Student: What is the target, and where is the site?

Tutor: It is a Bacteroidota protein annotated as a nuclear pore complex subunit, possibly one domain of it. The site spans several strands, neighbouring helices and loops, and the C-terminus. Every structure and effect on binding here is computed by a predictive model, not measured.

Student: The target sequence is: MEGLELNALKISGNSYRPEVDFNPQTGDLIISGRSILENSPKFYDPIMDWFKAYAHRPAEKTRFHIKLDYFNTSSSKSLLNIIEILDEMHQSGKHIEILWYYSDEDMEELGEDYSHMIDIPFSFLKLN

Our starting antibody Fv, numbered sequentially along its heavy (HC) and light (LC) chains, is: VH: QVQLVQSGAEVKKPGSSVKVSCKASGGTFSKYAISWVRQAPGQGLEWMGGILPIKGATNYAQKFQGRVTITADESTSTAYMELSSLRSEDTAVYYCARGKPYDQYGPMDVWGKGTTVTVSS VL: QSVLTQPPSVSAAPGQKVTISCSGSSSNLGLLAGSWYQQLPGTAPKLLIYDNDKRPSGIPDRFSGSKSGTSATLGITGLQTGDEADYYCGTVDDSGSIVAVFGGGTKLTVL

The two are predicted to dock like this:
Amino acid sequence: MEGLELNALKISGNSYRPEVDFNPQTGDLIISGRSILENSPKFYDPIMDWFKAYAHRPAEKTRFHIKLDYFNTSSSKSLLNIIEILDEMHQSGKHIEILWYYSDEDMEELGEDYSHMIDIPFSFLKLN
Amino acid sequence: QVQLVQSGAEVKKPGSSVKVSCKASGGTFSKYAISWVRQAPGQGLEWMGGILPIKGATNYAQKFQGRVTITADESTSTAYMELSSLRSEDTAVYYCARGKPYDQYGPMDVWGKGTTVTVSS
Amino acid sequence: QSVLTQPPSVSAAPGQKVTISCSGSSSNLGLLAGSWYQQLPGTAPKLLIYDNDKRPSGIPDRFSGSKSGTSATLGITGLQTGDEADYYCGTVDDSGSIVAVFGGGTKLTVL
Repeated sequence: MEGLELNALKISGNSYRPEVDFNPQTGDLIISGRSILENSPKFYDPIMDWFKAYAHRPAEKTRFHIKLDYFNTSSSKSLLNIIEILDEMHQSGKHIEILWYYSDEDMEELGEDYSHMIDIPFSFLKLN
Repeated sequence: QVQLVQSGAEVKKPGSSVKVSCKASGGTFSKYAISWVRQAPGQGLEWMGGILPIKGATNYAQKFQGRVTITADESTSTAYMELSSLRSEDTAVYYCARGKPYDQYGPMDVWGKGTTVTVSS
Repeated sequence: QSVLTQPPSVSAAPGQKVTISCSGSSSNLGLLAGSWYQQLPGTAPKLLIYDNDKRPSGIPDRFSGSKSGTSATLGITGLQTGDEADYYCGTVDDSGSIVAVFGGGTKLTVL
């Protein structure tokens, strides 16, 4: 594990699944778009596996950019599972922050709900 | 209603450190990020970094990384900014400011009056 | 040196209208909301506009903000001598580490 470099994770998005752009060297991890998946685990489980590998040798600073303009209930659970991996890293002393981008009050409130459940610092960034 | 009260002016020698305090009164402290913004004579505003006390989270502008340390004491509702290895170009007014809860980078609607730090030999 | 570019000065007579521009990029004003600050001589900055076009309580409606593409504009109508100040735009830049950024400032002179 420590002798192998973790590859960047890039997944193109569309009208129902988000775009993913994770750079393990810089620690800039970006998920954007919409997550209206009927089978959320099929999409998110490989992403979870990527995060578990990343946790062994994270970048000096990890910034998880959440630029989702909508996600359904099953995606919400999958996102929480990812955030819990990051929270465990943060509690172990790693530098982790979450950047929550929002355009309306409903999305801002969702981000606040997540922030209250964990110790990771959130930053709330108002979109145009 | 909330006010940010800063410590008094300082005169420092090159190579030393300065620690400026910012006490919040009239409101909740821990949920509000305190940002530090400086302004050299005749110059514009420069964001240095901030702290969100409830999370213990700090962030610094790249220019100041390694020289600035921002801390908070929740029991006294006071944030601190310490700048080390002072140079003459660090002569400035240092402001603390805050915005809405949990927002380290957003608009700042409450400002301290500023602390003048003069670095001279 | 500022990632947000403002004209260094503007001027207008009392009662007139003035606009102050702020040019950014796709990693700041093109993506994220802008704000405006007034700094009267010898005082701390004061928030005038947030979320592109909203005024905090106590800011008169002769101050207005707008945003188009990667640029923001502050408008001041019914200009008063007490409006003579430095004006700064602000936003967040996410092109690298996330930072708050300010424009270089615009000195408004009321003639």

What does HC D103N do?

Tutor: It is expected to enhance affinity greatly and becomes the baseline, the design we build on. The start has no reliable pose, whereas HC Asn103 in CDR-H3 hydrogen-bonds to the backbone of target Phe124. A neutral amide probably suits this strand better than a carboxylate.

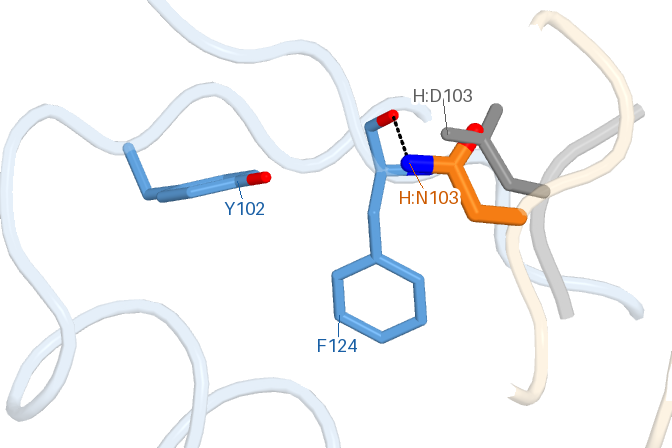
HC D103N near target Tyr102 and Phe124, with the old side chain gray, the new one orange and target residues blue. In every panel, a dashed line is a polar contact in that particular model; a bond that most other predictions lack is treated as absent in the text.

Student: And HC K55N, in CDR-H2?

Tutor: It comes out far behind in the prediction. Lysine hydrogen-bonds to the backbones of target Ser115, Ile118 and Ile120 and rests against Ile120 and Pro121. Asparagine only grazes that loop, probably lacking the reach, so lysine stays.

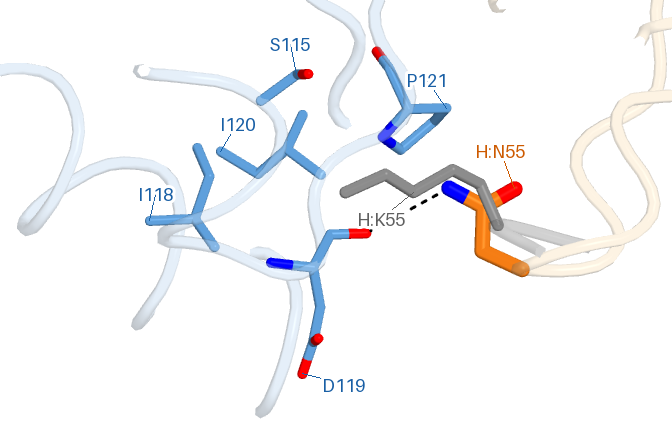
HC K55N with target Ser115 and Ile118 through Pro121.

Student: What about LC L31W, in CDR-L1?

Tutor: It is predicted to be strongly deleterious. Leucine lies against target Leu127 and shares a backbone hydrogen bond with Asn128. With tryptophan, no dependable pose emerges, perhaps because the ring is too bulky.

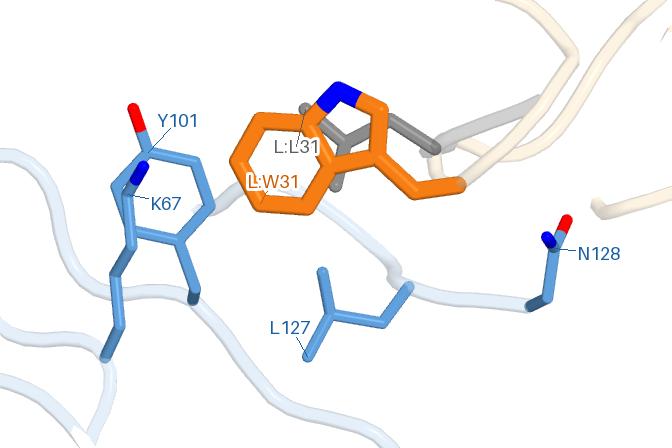
LC L31W with target Lys67, Tyr101, Leu127 and Asn128.

Student: And next door, LC L32K?

Tutor: Expected affinity falls sharply. Leucine nestles against target Tyr101, Leu125 and Leu127, while lysine leaves the pose uncertain. Burying a charge in this hydrophobic patch is likely costly.

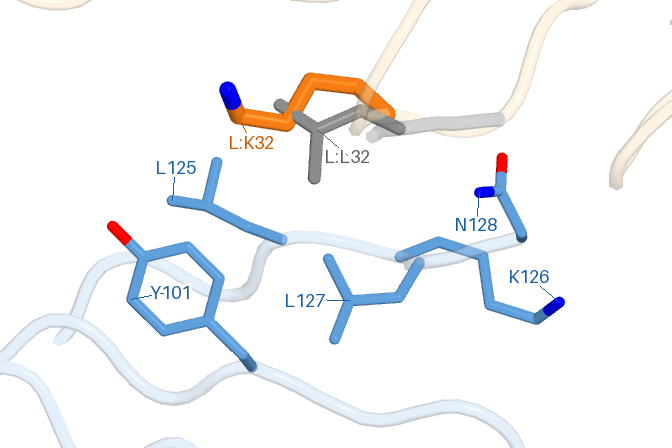
LC L32K with target Tyr101 and Leu125 through Asn128.

Student: How does LC D51Q + LC I98D fare?

Tutor: The pair comes out behind in the prediction. In CDR-L2, LC Gln51 trades a salt bridge with target Lys126 for a hydrogen bond to target Tyr102. In CDR-L3, LC Asp98 gives up packing on target Leu99 and Leu125, meeting Arg63 but also nearing the like-charged Asp28. Either substitution could be responsible, and neither is kept.

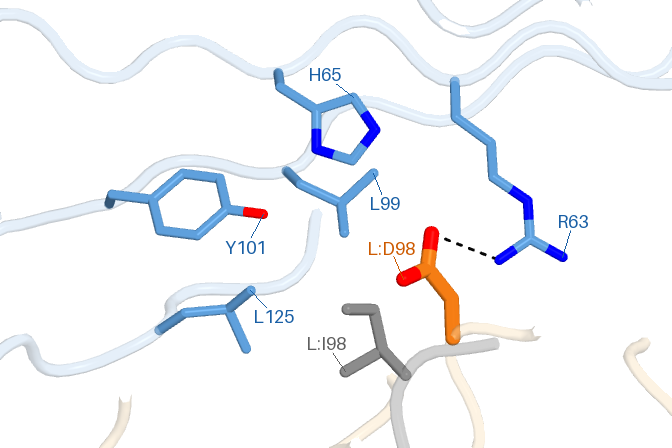
LC I98D with target Arg63, Leu99 and Leu125.

Student: What about HC N59S?

Tutor: It is predicted to be neutral, so the baseline stands. This CDR-H2 asparagine only brushes target Glu97, and serine makes no lasting contact, suggesting a peripheral position.

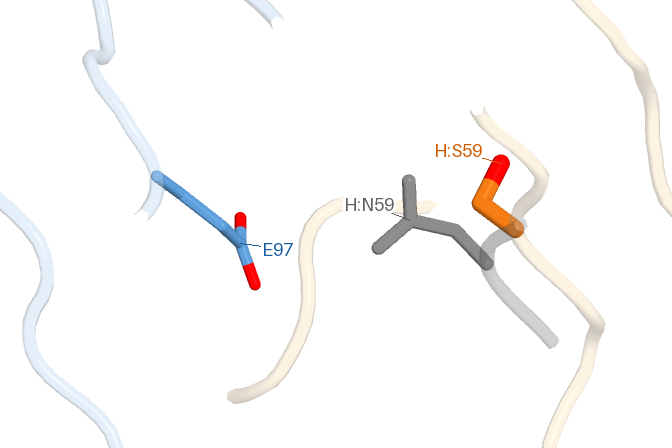
HC N59S with target Glu97.

Student: And LC I98V?

Tutor: This step is expected to enhance affinity and is kept. Valine retains the hydrophobic contact with target Leu99 but drops the one with Leu125. The contacts alone don't explain the gain.

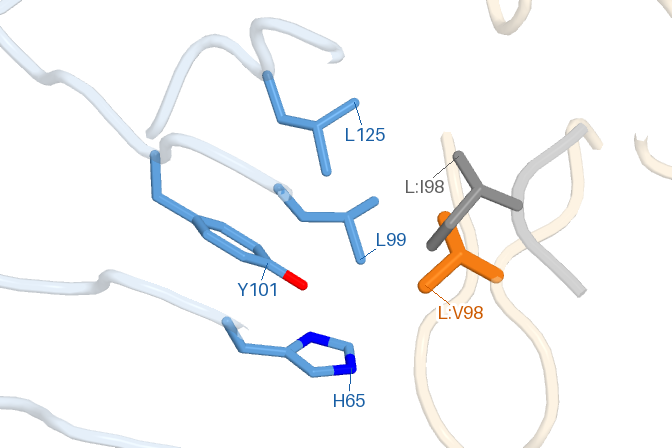
LC I98V with target His65, Leu99, Tyr101 and Leu125.

Student: What happens with HC Y105D + LC L31M?

Tutor: It is predicted to be deleterious. HC Tyr105 in CDR-H3 leans on target Ser123 and Leu125, whereas aspartate scarcely reaches Ser123, and HC Asn103 loses its bond to target Phe124. LC Met31 preserves leucine's contacts, so suspicion falls on the aspartate, though it isn't tested alone.

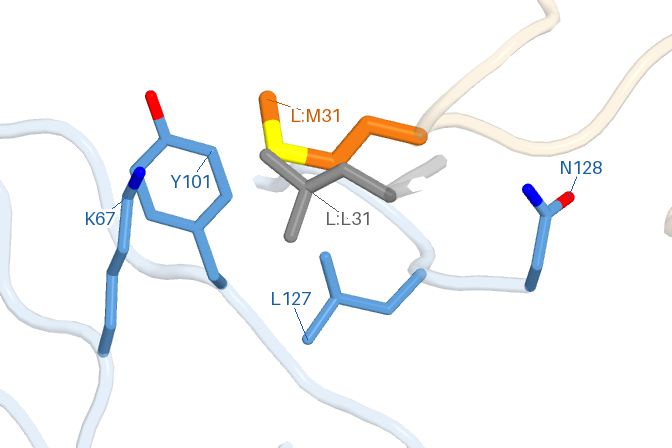
LC L31M with target Lys67, Tyr101, Leu127 and Asn128.

Student: And HC Y105V?

Tutor: That comes out ahead in the prediction and becomes the baseline. Valine only skims target Ser123 and Phe124, but HC Asn103 now packs against Phe124, HC Tyr102 shifts from Phe124 to target His116, and HC Lys55 gains a bond to target Ser115. Although some hydrogen bonds elsewhere disappear, a smaller, uncharged residue may let the loop settle better.

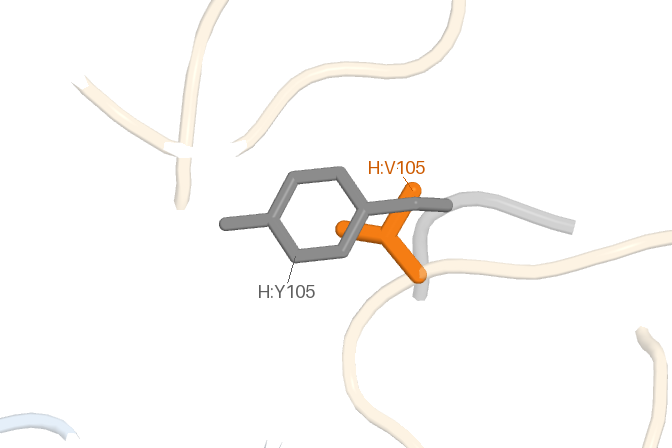
HC Y105V, with the old binder laid onto the new pose and no target residue close enough to draw.

Student: What about HC A57S + LC D94V?

Tutor: Together they are predicted to be beneficial, and both carry forward. HC Ser57 in CDR-H2 sits against target Pro121, as alanine does. LC Val94 in CDR-L3 exchanges a hydrogen bond to target Tyr101 for packing on Leu99, plausibly suiting that nonpolar surface, but the credit can't be divided.

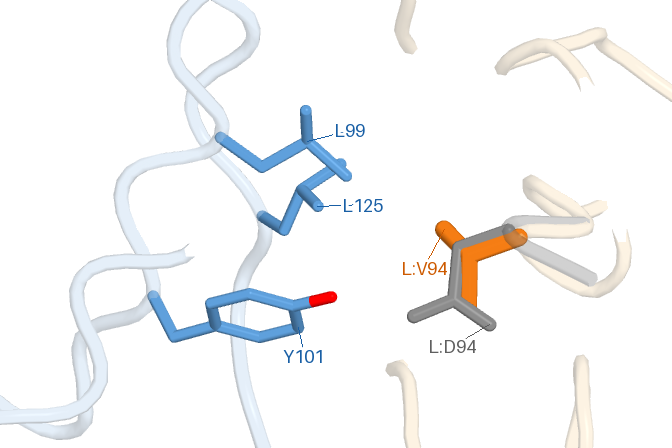
LC D94V with target Leu99, Tyr101 and Leu125.

Student: And LC L29I + LC A33R, both in CDR-L1?

Tutor: They are expected to reduce affinity greatly. LC Ile29 keeps the backbone bond to target Asn128. LC Arg33 keeps alanine's backbone pairing with target Lys126 and adds a bond to Leu127's backbone, but brings positive charge beside that lysine. Repulsion is plausible, though the isoleucine may contribute.

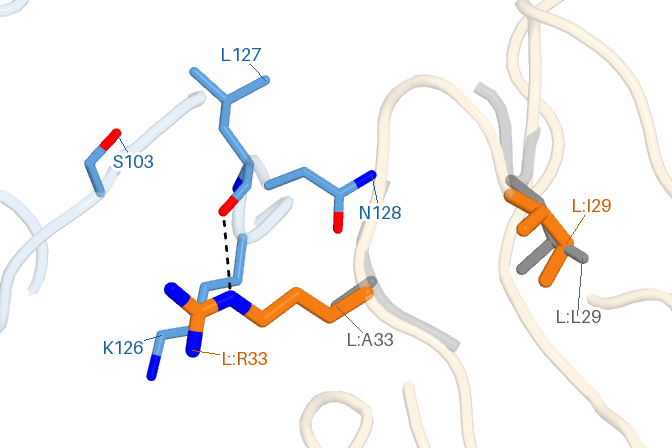
LC L29I + LC A33R with target Ser103 and Lys126 through Asn128.

Student: How about LC V94Y?

Tutor: It lands far behind in the prediction. Valine's packing on target Leu99 is lost, and tyrosine makes only glancing contact with Arg63 and Tyr101. The ring may be too large to fit.

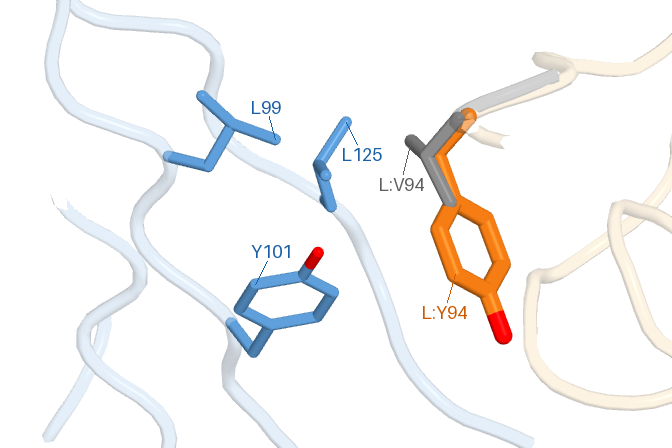
LC V94Y with target Leu99, Tyr101 and Leu125.

Student: What does LC N28I + LC S97D do?

Tutor: This step is expected to enhance affinity, and both join the baseline. In CDR-L3, serine hardly meets target Lys61 and Arg63, whereas LC Asp97 forms salt bridges with both. LC position 28 has no persistent contact either way. Charge pairing is the likelier explanation, but an indirect effect of isoleucine on CDR-L1 remains possible.

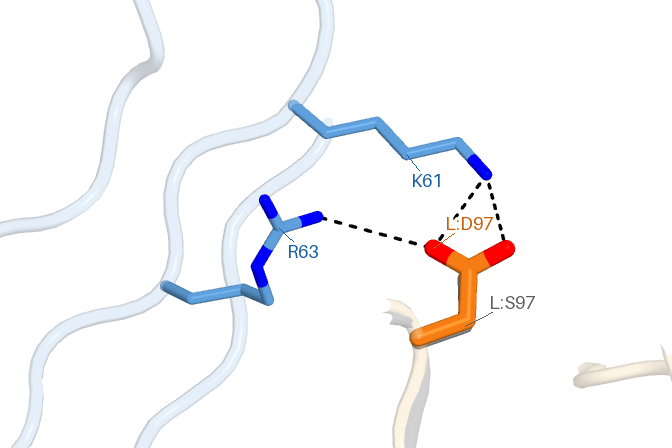
LC S97D with target Lys61 and Arg63.

Student: And HC N103E?

Tutor: It is predicted to be strongly deleterious. Asparagine's hydrogen bond and packing with target Phe124 give way to faint contact, and HC Gln104 loses its backbone pairing with target Phe122. Like the original aspartate, glutamate is charged and lacks a side-chain hydrogen-bond donor, which may explain both results.

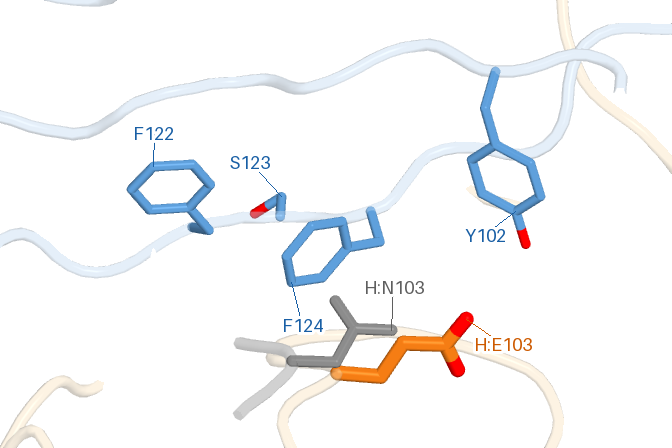
HC N103E with target Tyr102 and Phe122 through Phe124.

Student: What about HC Y102L + LC G30R?

Tutor: The prediction puts it behind. HC Leu102 still meets target His116, and LC Arg30 makes a backbone bond to target Asn128, which glycine only brushes. However, LC Gly69 loses its bond to Asn128, and LC Leu32 slips off target Leu127. These losses may matter, but neither substitution is isolated.

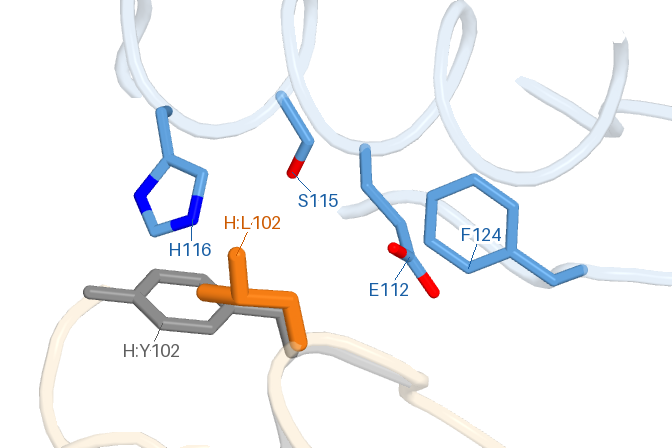
HC Y102L with target Glu112, Ser115, His116 and Phe124.

Student: And LC L32E?

Tutor: A large reduction in affinity is expected. Leucine's packing on target Tyr101, Leu125 and Leu127 fades, and LC backbone bonds to target Asn128 are lost. Both charges fare poorly here, suggesting a need for hydrophobicity.

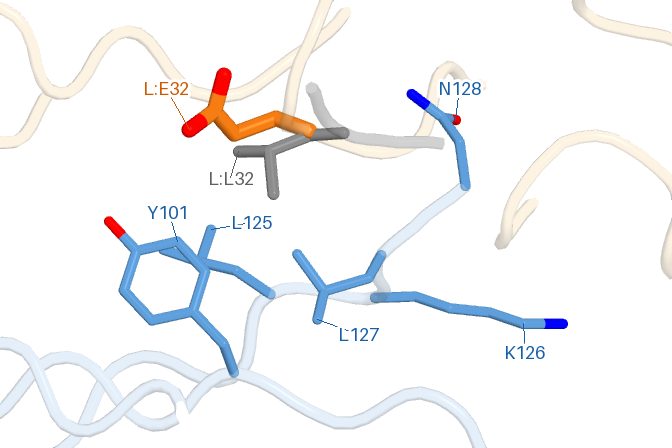
LC L32E with target Tyr101 and Leu125 through Asn128.

Student: How does LC G96P fare?

Tutor: It comes out about level in the prediction and isn't kept. Glycine grazes target Arg63, and proline's backbone hydrogen-bonds to it, but LC Asp97 loses its salt bridge to that arginine. The changes may cancel.

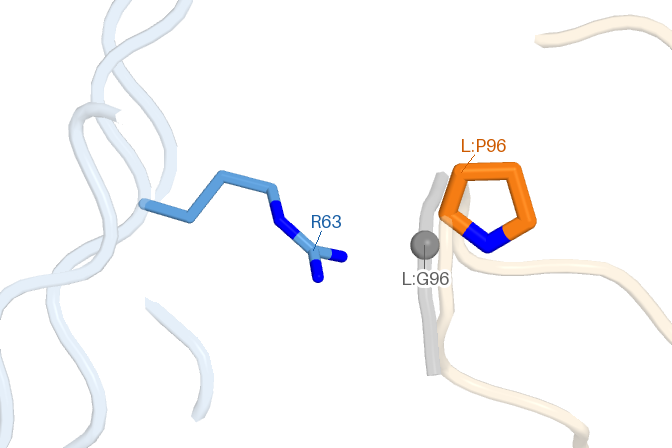
LC G96P with target Arg63.

Student: Which design is best overall?

Tutor: The one carrying HC A57S + D103N + Y105V and LC N28I + D94V + S97D + I98V. It comes out far ahead of the start in the prediction, with a confidently modelled interface.

Its sequence is: VH: QVQLVQSGAEVKKPGSSVKVSCKASGGTFSKYAISWVRQAPGQGLEWMGGILPIKGSTNYAQKFQGRVTITADESTSTAYMELSSLRSEDTAVYYCARGKPYNQVGPMDVWGKGTTVTVSS VL: QSVLTQPPSVSAAPGQKVTISCSGSSSILGLLAGSWYQQLPGTAPKLLIYDNDKRPSGIPDRFSGSKSGTSATLGITGLQTGDEADYYCGTVDVSGDVVAVFGGGTKLTVL

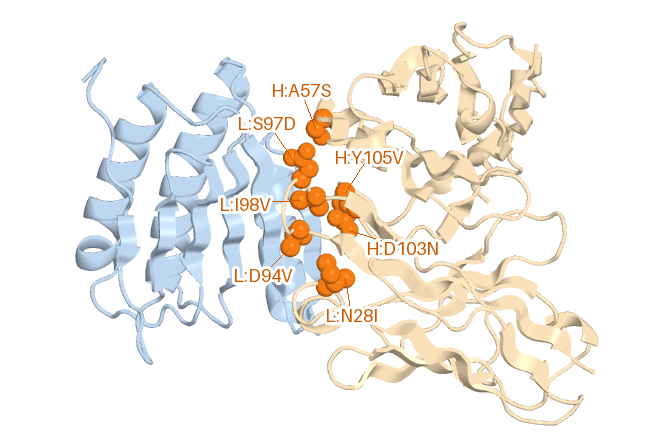
The final complex, with the target pale blue, the binder pale orange and side chains differing from the start as orange spheres.

Student: So what does this target want from a binder?

Tutor: The predictions favor backbone hydrogen bonding along its C-terminal stretch. A neutral amide at HC 103 engages target Phe124, while the backbones of HC Gln104, LC Ala33 and LC Leu31 pair with target Phe122, Lys126 and Asn128. A long, positive lysine at HC 55 reaches the target backbone around Ser115 to Ile120.

They also favor modest aliphatic side chains against target Leu99, Tyr101, Leu125 and Leu127: leucine at LC 32 and valines at LC 94 and 98. Valine is preferred over tyrosine at HC 105. An acid at LC 97 complements target Lys61 and Arg63, though that evidence comes from a paired step.

They disfavor acids at HC 103, shortening HC Lys55 to asparagine, either charge at LC 32, large aromatics at LC 31 or 94 and, less certainly, positive charge at LC 33 beside target Lys126.